# Mutating a helical minibinder against RNA polymerase subunit omega

An arginine stands out on the target surface, met by two glutamates and two nonpolar side chains of the starting binder. It belongs to the omega subunit of DNA-directed RNA polymerase from Bacillota.

Target sequence: MNTPSLEKLLEKVDSRYTLVVTAAKRAREIIVHNTNLSSEDRATGAVSIALDEILNEKIVPVQQPFNDV

The 83-residue minibinder reaches this surface with its first and third helices.

Starting sequence: SREEIELAFLKKLIKRKILEMFDLYSELKKSDDRGAVVRKSLKNIEKIREESVKDAEEIGSEELVEVAKAPAAWLVNSALAHQ

Predicted complex (target, then binder):
């Protein structure tokens, strides 16, 4: 459950809002593909993985979170 | 520390949104009344927003309050796209 510092994560995205939307979108993809744990445990793990991928620039931040209707 | 508290808030918010999306997706697969499922999910999303705003207010961060208030339409749209 230890994750990178918020300061470093915010160097990779332009806001806390973008961080949430980007991480949630990626974590959803991770959960769908990896079903070895309960939904709660999968969600916790998927969030950690998504944040790590943002930190390591493995994924592109969501560019238009407010227009995602 | 303040940073750790804010990060914990953000992780919790992300987790709540993901779990609700997953529940919506599961219910859409089981239901012939997709409109009713979507309406229920929107009510659950509103509850998550209200609880998250309260948490952000206790932290005392106006930015986190705005993050908690942000619309969650992308959750519903994402779940519908997978059906």

All structures and binding effects here are model predictions, and experiments might show something different. Each design is compared with the parent sequence, meaning the best one so far.

## E63→Q/H82→W

In helix 3, binder E63 forms a salt bridge with target R16, and binder H82 hydrogen-bonds to target R28. With glutamine and tryptophan there, computed binding goes down sharply. No reliable bound arrangement emerges, perhaps because both arginines lose a partner.

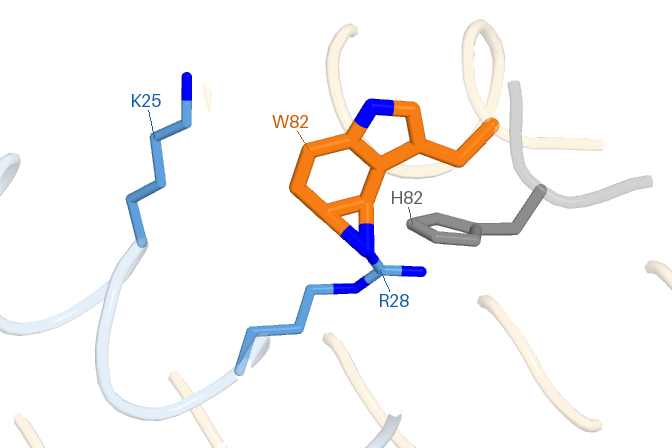
Binder H82→W beside target K25 and R28, with the old side chain gray, the new one orange and target residues blue. Each close-up shows one of several predicted models, with close polar atoms joined by dashes; the description keeps to bonds found in a majority of the models.

## L10→K/K15→A

In helix 1, L10 rests against target L6 and R16, while binder K15 pairs with target E40 and hydrogen-bonds to T44. The calculation strongly disfavors these mutations and cannot place the binder with confidence. A positive charge beside R16 is a plausible cause, though losing K15 may contribute.

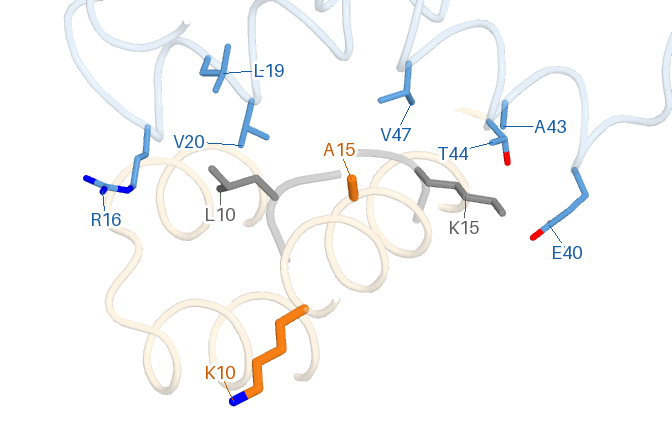
Binder K15→A and L10→K, laid onto the parent's pose, near target R16, V20, E40 and T44.

## E6→F/I14→V

Binder E6 makes the other salt bridge to target R16, and binder I14 sits among target V20, A23, A24 and V47. Predicted binding is much weaker, with no dependable pose. The lost charge, a less completely filled nonpolar hollow, or both could be responsible.

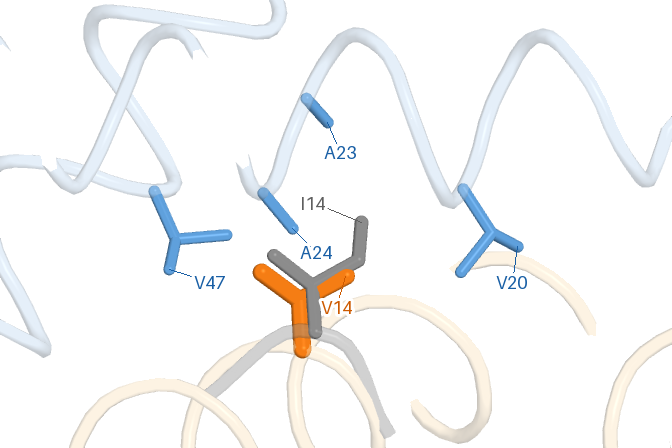
Binder I14→V among target V20, A23, A24 and V47.

## L7→E/E63→L

These mutations replace binder L7, which touches target L6, and binder E63, the partner of target R16. The design scores far below the parent sequence, and its placement is uncertain. Both swaps look chemically mismatched, putting a charge against leucine and a hydrocarbon against arginine.

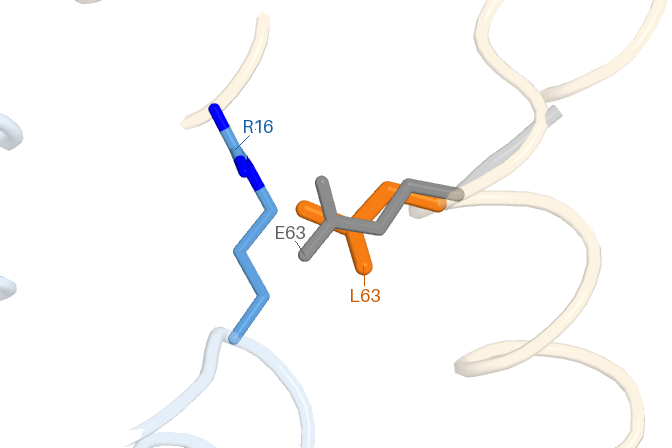
Binder E63→L, overlaid on the parent's pose, beside target R16.

## E6→H/E63→I

Both binder glutamates that pair with target R16 change together. This is predicted to be severely damaging. There is no trustworthy pose to inspect, but the arginine's charge is presumably left uncompensated.

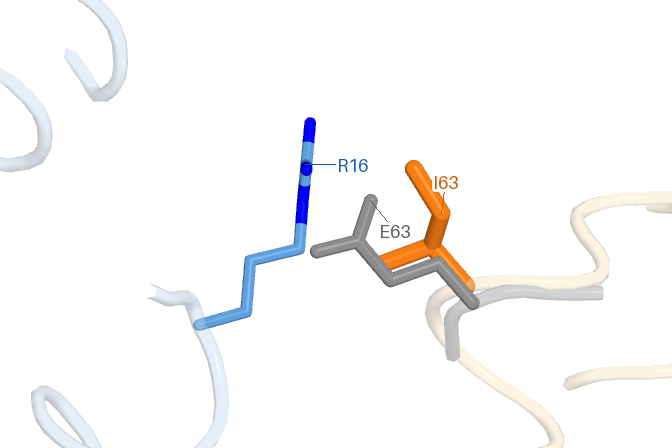
Binder E63→I, laid onto the parent's pose, next to target R16.

## E63→Q/N77→L

Glutamine again replaces the binder glutamate facing target R16, while leucine replaces binder N77, which grazes target D68. Predicted binding is weaker, though the drop is smaller than in the preceding designs, and the pose remains unresolved. Glutamine keeps glutamate's shape, so the result hints that charge matters.

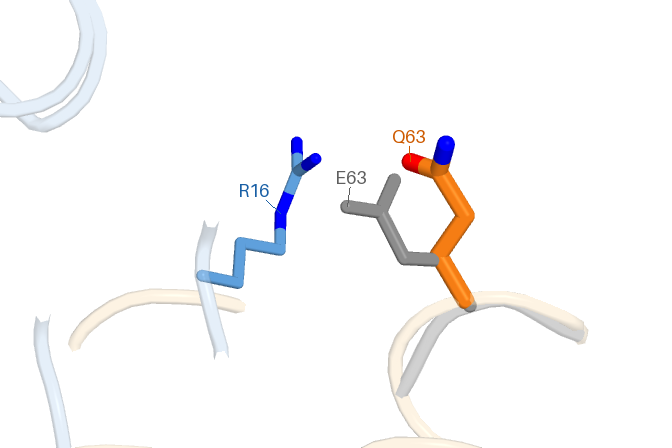
Binder E63→Q, superimposed on the parent's pose, with target R16.

## I18→A/S78→L

Binder I18 lies against target A24 and A27, and binder S78 touches target R28 and makes a backbone hydrogen bond with it. Computed binding goes up greatly, and this design becomes the parent sequence.

A18 keeps both alanine contacts, whereas L78 has no lasting partner. Binder K15 gains target A43 and binder F22 gains target V32, while binder W74 and H82 stop resting on target A24 and R28, respectively. The smaller side chain may let helix 1 seat better, and leucine may stabilize helix 3, but their effects are not separated.

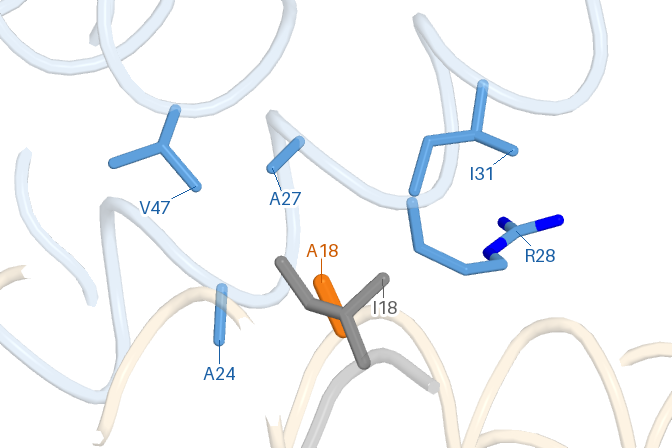
Binder I18→A facing target A24, A27, R28, I31 and V47.

## P71→A/A73→L

In helix 3, P71 and A73 only brush target Y17 and F66, respectively. The calculation strongly favors the new pair, which is carried forward into the parent sequence.

A71 only skims target Y17 and V20, and L73 makes no persistent contact. Elsewhere, binder M21 gains target A24 and K25, and binder V67 loses target Y17. The benefit is probably indirect: proline disrupts helical hydrogen bonding, so alanine may regularize the helix, although L73 could also contribute.

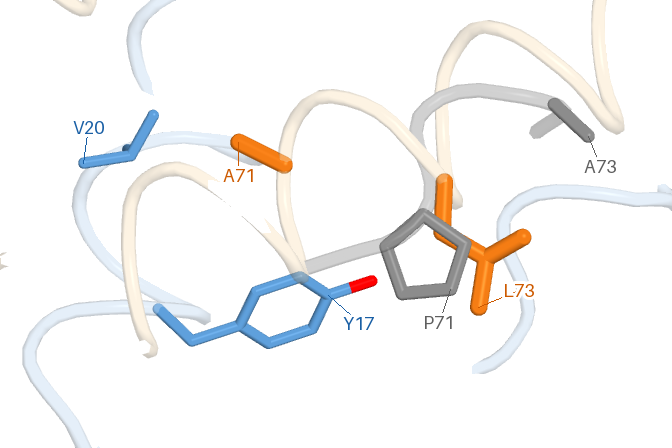
Binder P71→A and A73→L near target Y17 and V20, with the old binder laid onto the new pose.

## K15→I/F22→A

Binder K15 engages target E40, A43 and T44, while binder F22 covers target R28, I31, V32 and S39. Replacing both is predicted to be tolerated, without a gain, so the parent sequence stays. I15 touches target A43, T44 and V47, and binder A22 keeps only R28. New nonpolar contact may offset the lost salt bridge and ring.

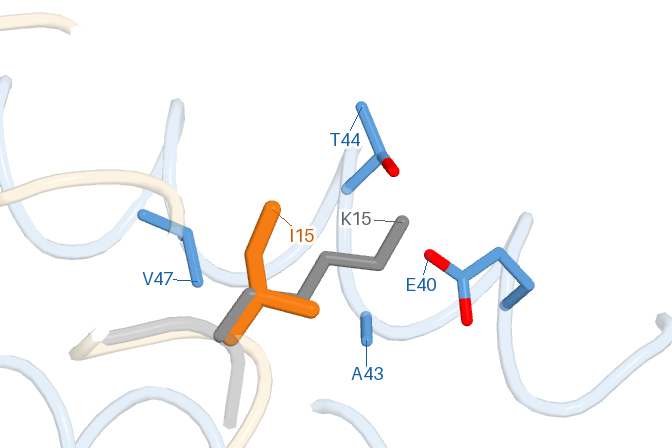
Binder K15→I beside target E40, A43, T44 and V47.

## I14→L/F22→D

Binder I14 occupies the hollow around target V20 and V47, and binder F22 lies over the patch around target I31. After mutation, computed binding goes down steeply, leaving no clear pose. Leucine's different branching may fit poorly, and aspartate would be costly to bury against nonpolar residues.

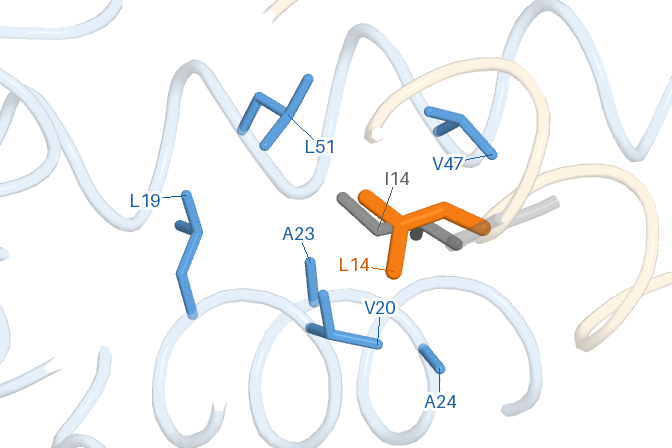
Binder I14→L among target L19, V20, A23, A24, V47 and L51.

## K15→N/L64→Y

Binder K15 holds its salt bridge to target E40, while binder L64 scarcely reaches target R16. This design scores far below the parent sequence.

N15 only brushes target A43, T44 and V47. Y64 hydrogen-bonds to R16, but binder L10 and V67 lose their contact with that arginine. Since the K15→I design tolerates losing the salt bridge, reduced nonpolar contact or disturbance around R16 seems a likelier cause.

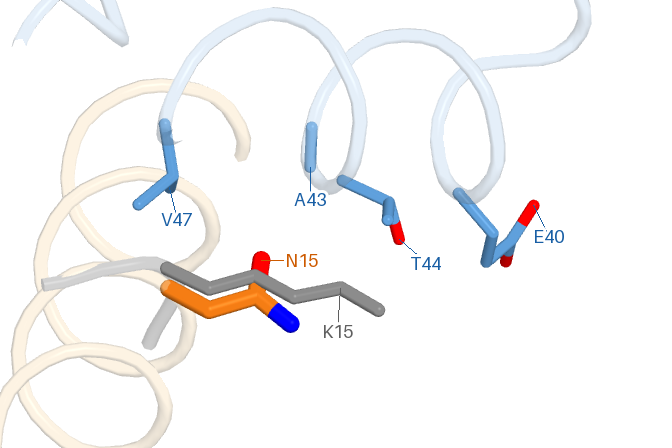
Binder K15→N near target E40, A43, T44 and V47.

## Y25→I/W74→Y

Binder Y25 leans on target R28, and binder W74 on target Y17, V21 and K25. Predicted binding is essentially unchanged, and neither mutation is kept. I25 has no stable contact and Y74 shifts to target D68, while binder K17 and V67 pick up target A24 and Y17, respectively. This rearrangement may compensate.

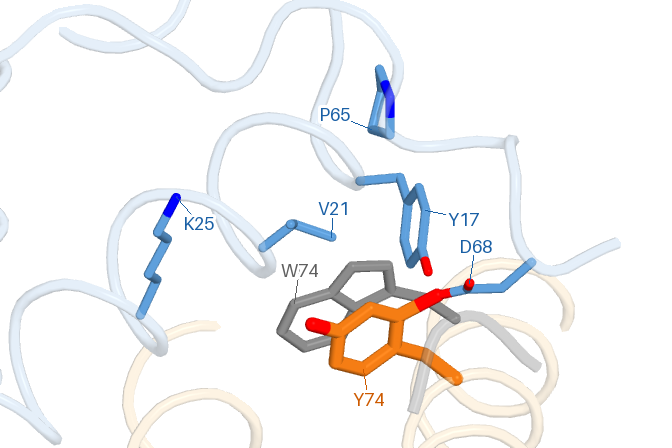
Binder W74→Y with target Y17, V21, K25, P65 and D68.

## K11→I/Y25→F

Binder K11 lies along target V47 and L51, and binder Y25 meets target R28. The design scores level with the parent sequence, which is retained. I11 keeps L51 and F25 keeps R28, suggesting that neither the lysine's charge nor the tyrosine's hydroxyl is essential.

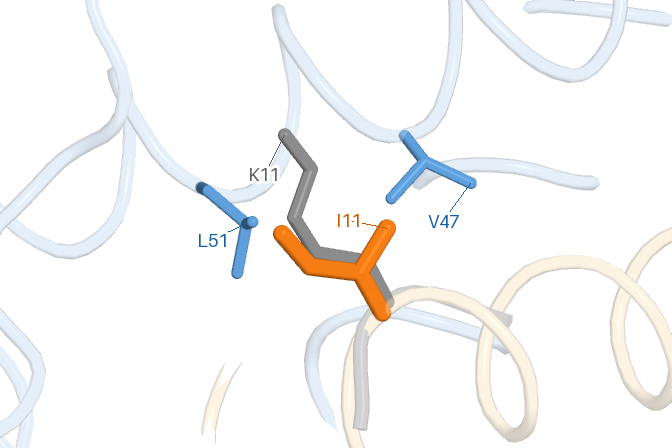
Binder K11→I against target V47 and L51.

## K17→S/W74→V

Binder K17 grazes target A24, while binder W74 spans target Y17, V21 and K25. Computed binding hardly moves, and the parent sequence stands. S17 remains marginal, and V74 touches target Y17, P65 and F66. Position 74 seems able to find alternative partners.

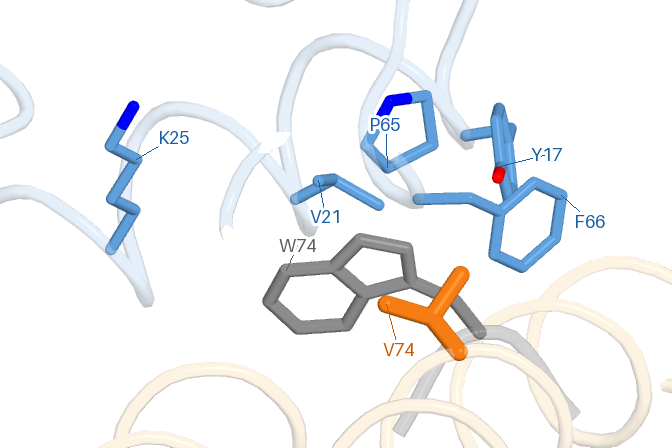
Binder W74→V near target Y17, V21, K25, P65 and F66.

## I14→L/V67→K

Leucine again replaces binder I14 in its nonpolar hollow, and lysine replaces binder V67, which touches target R16. The pair is predicted to be highly damaging, with no reliable placement. Lysine may repel R16, and a second large loss involving I14→L suggests that shape matters at position 14.

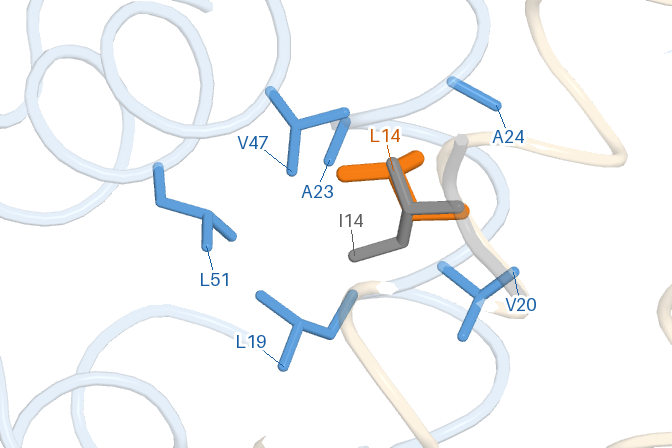
Binder I14→L, overlaid on the parent's pose, among target V20, A23, A24 and V47.

## A18→V/M21→Y

Binder A18 faces target A24 and A27, and binder M21 reaches target A24, K25 and R28. The larger residues are predicted to be tolerated but are not adopted. V18 contacts target A24 and R28, while Y21 keeps only R28. There appears to be room for valine, which is still smaller than the original isoleucine.

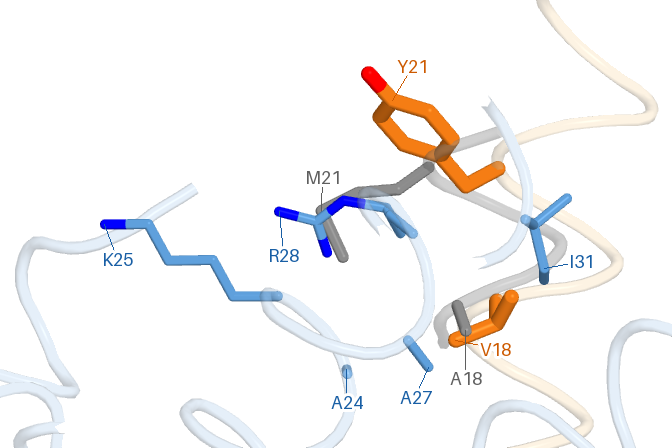
Binder A18→V and M21→Y facing target A24, K25, A27, R28 and I31.

## L10→Q/N77→Y

Binder L10 sits against target L6 and R16, whereas binder N77 now has no regular partner. Predicted binding is far weaker, and the binder's position is undetermined. As with L10→K, a polar residue may spoil a nonpolar contact, though an effect of the tyrosine cannot be excluded.

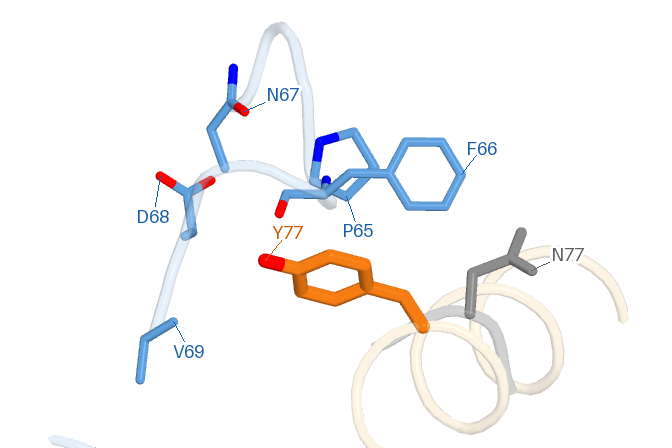
Binder N77→Y, laid onto the parent's pose, near target P65 through V69.

## E3→S/H82→V

Binder E3 hydrogen-bonds to the backbone of target L6 and E7, while binder H82 no longer has a consistent contact. The calculation neither favors nor disfavors this design, so the parent sequence remains. S3 hydrogen-bonds to E7 and V82 stays unengaged, which may explain the small difference.

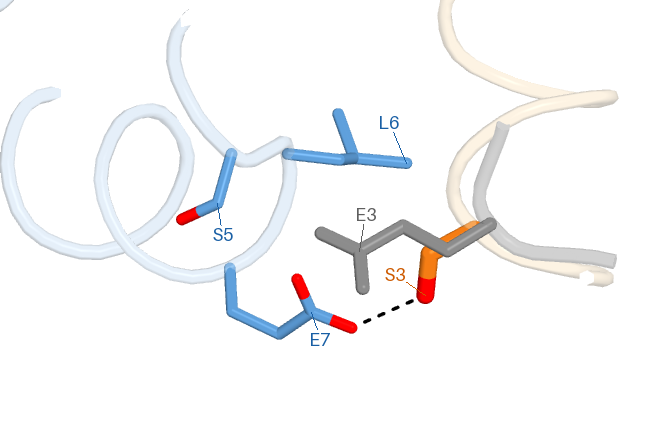
Binder E3→S beside target S5, L6 and E7.

## What this target wants from a binder

The best design overall carries I18→A/P71→A/A73→L/S78→L. Its predicted binding is much stronger than that of the start, and its interface is modelled with confidence.

Final sequence: SREEIELAFLKKLIKRKALEMFDLYSELKKSDDRGAVVRKSLKNIEKIREESVKDAEEIGSEELVEVAKAAALWLVNLALAHQ

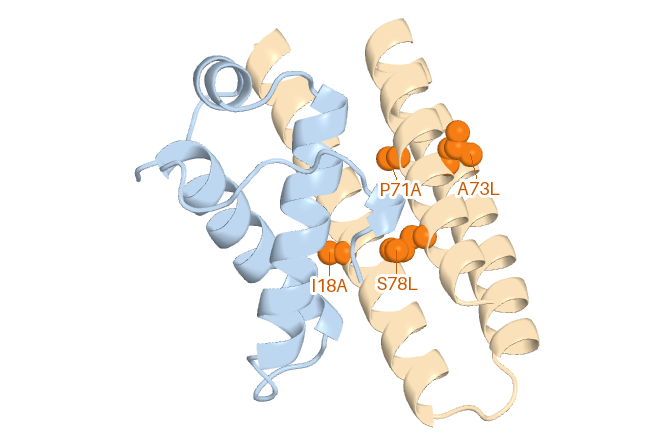
The final complex, with the target pale blue, the binder pale orange and side chains that differ from the start as orange spheres.

Because the mutations come in pairs, preferences at single positions are inferences. Around target R16, the predictions favor binder glutamates at 6 and 63, alongside nonpolar L10 and V67. They also favor isoleucine at binder position 14 for the hollow formed by target V20, A23, A24 and V47.

Further along the binder, position 15 seems to need a side chain with nonpolar reach, such as lysine or isoleucine, and position 18 a small one opposite target A24 and A27. Helix 3 fares best with alanine at 71 and leucines at 73 and 78. Binder positions 3, 11, 17, 21, 25 and 74 are more permissive.

The predictions argue against neutralizing the glutamates beside target R16, placing lysine near it, making binder position 10 polar or reshaping I14. Aspartate at binder position 22 and proline within helix 3 are also probably best avoided.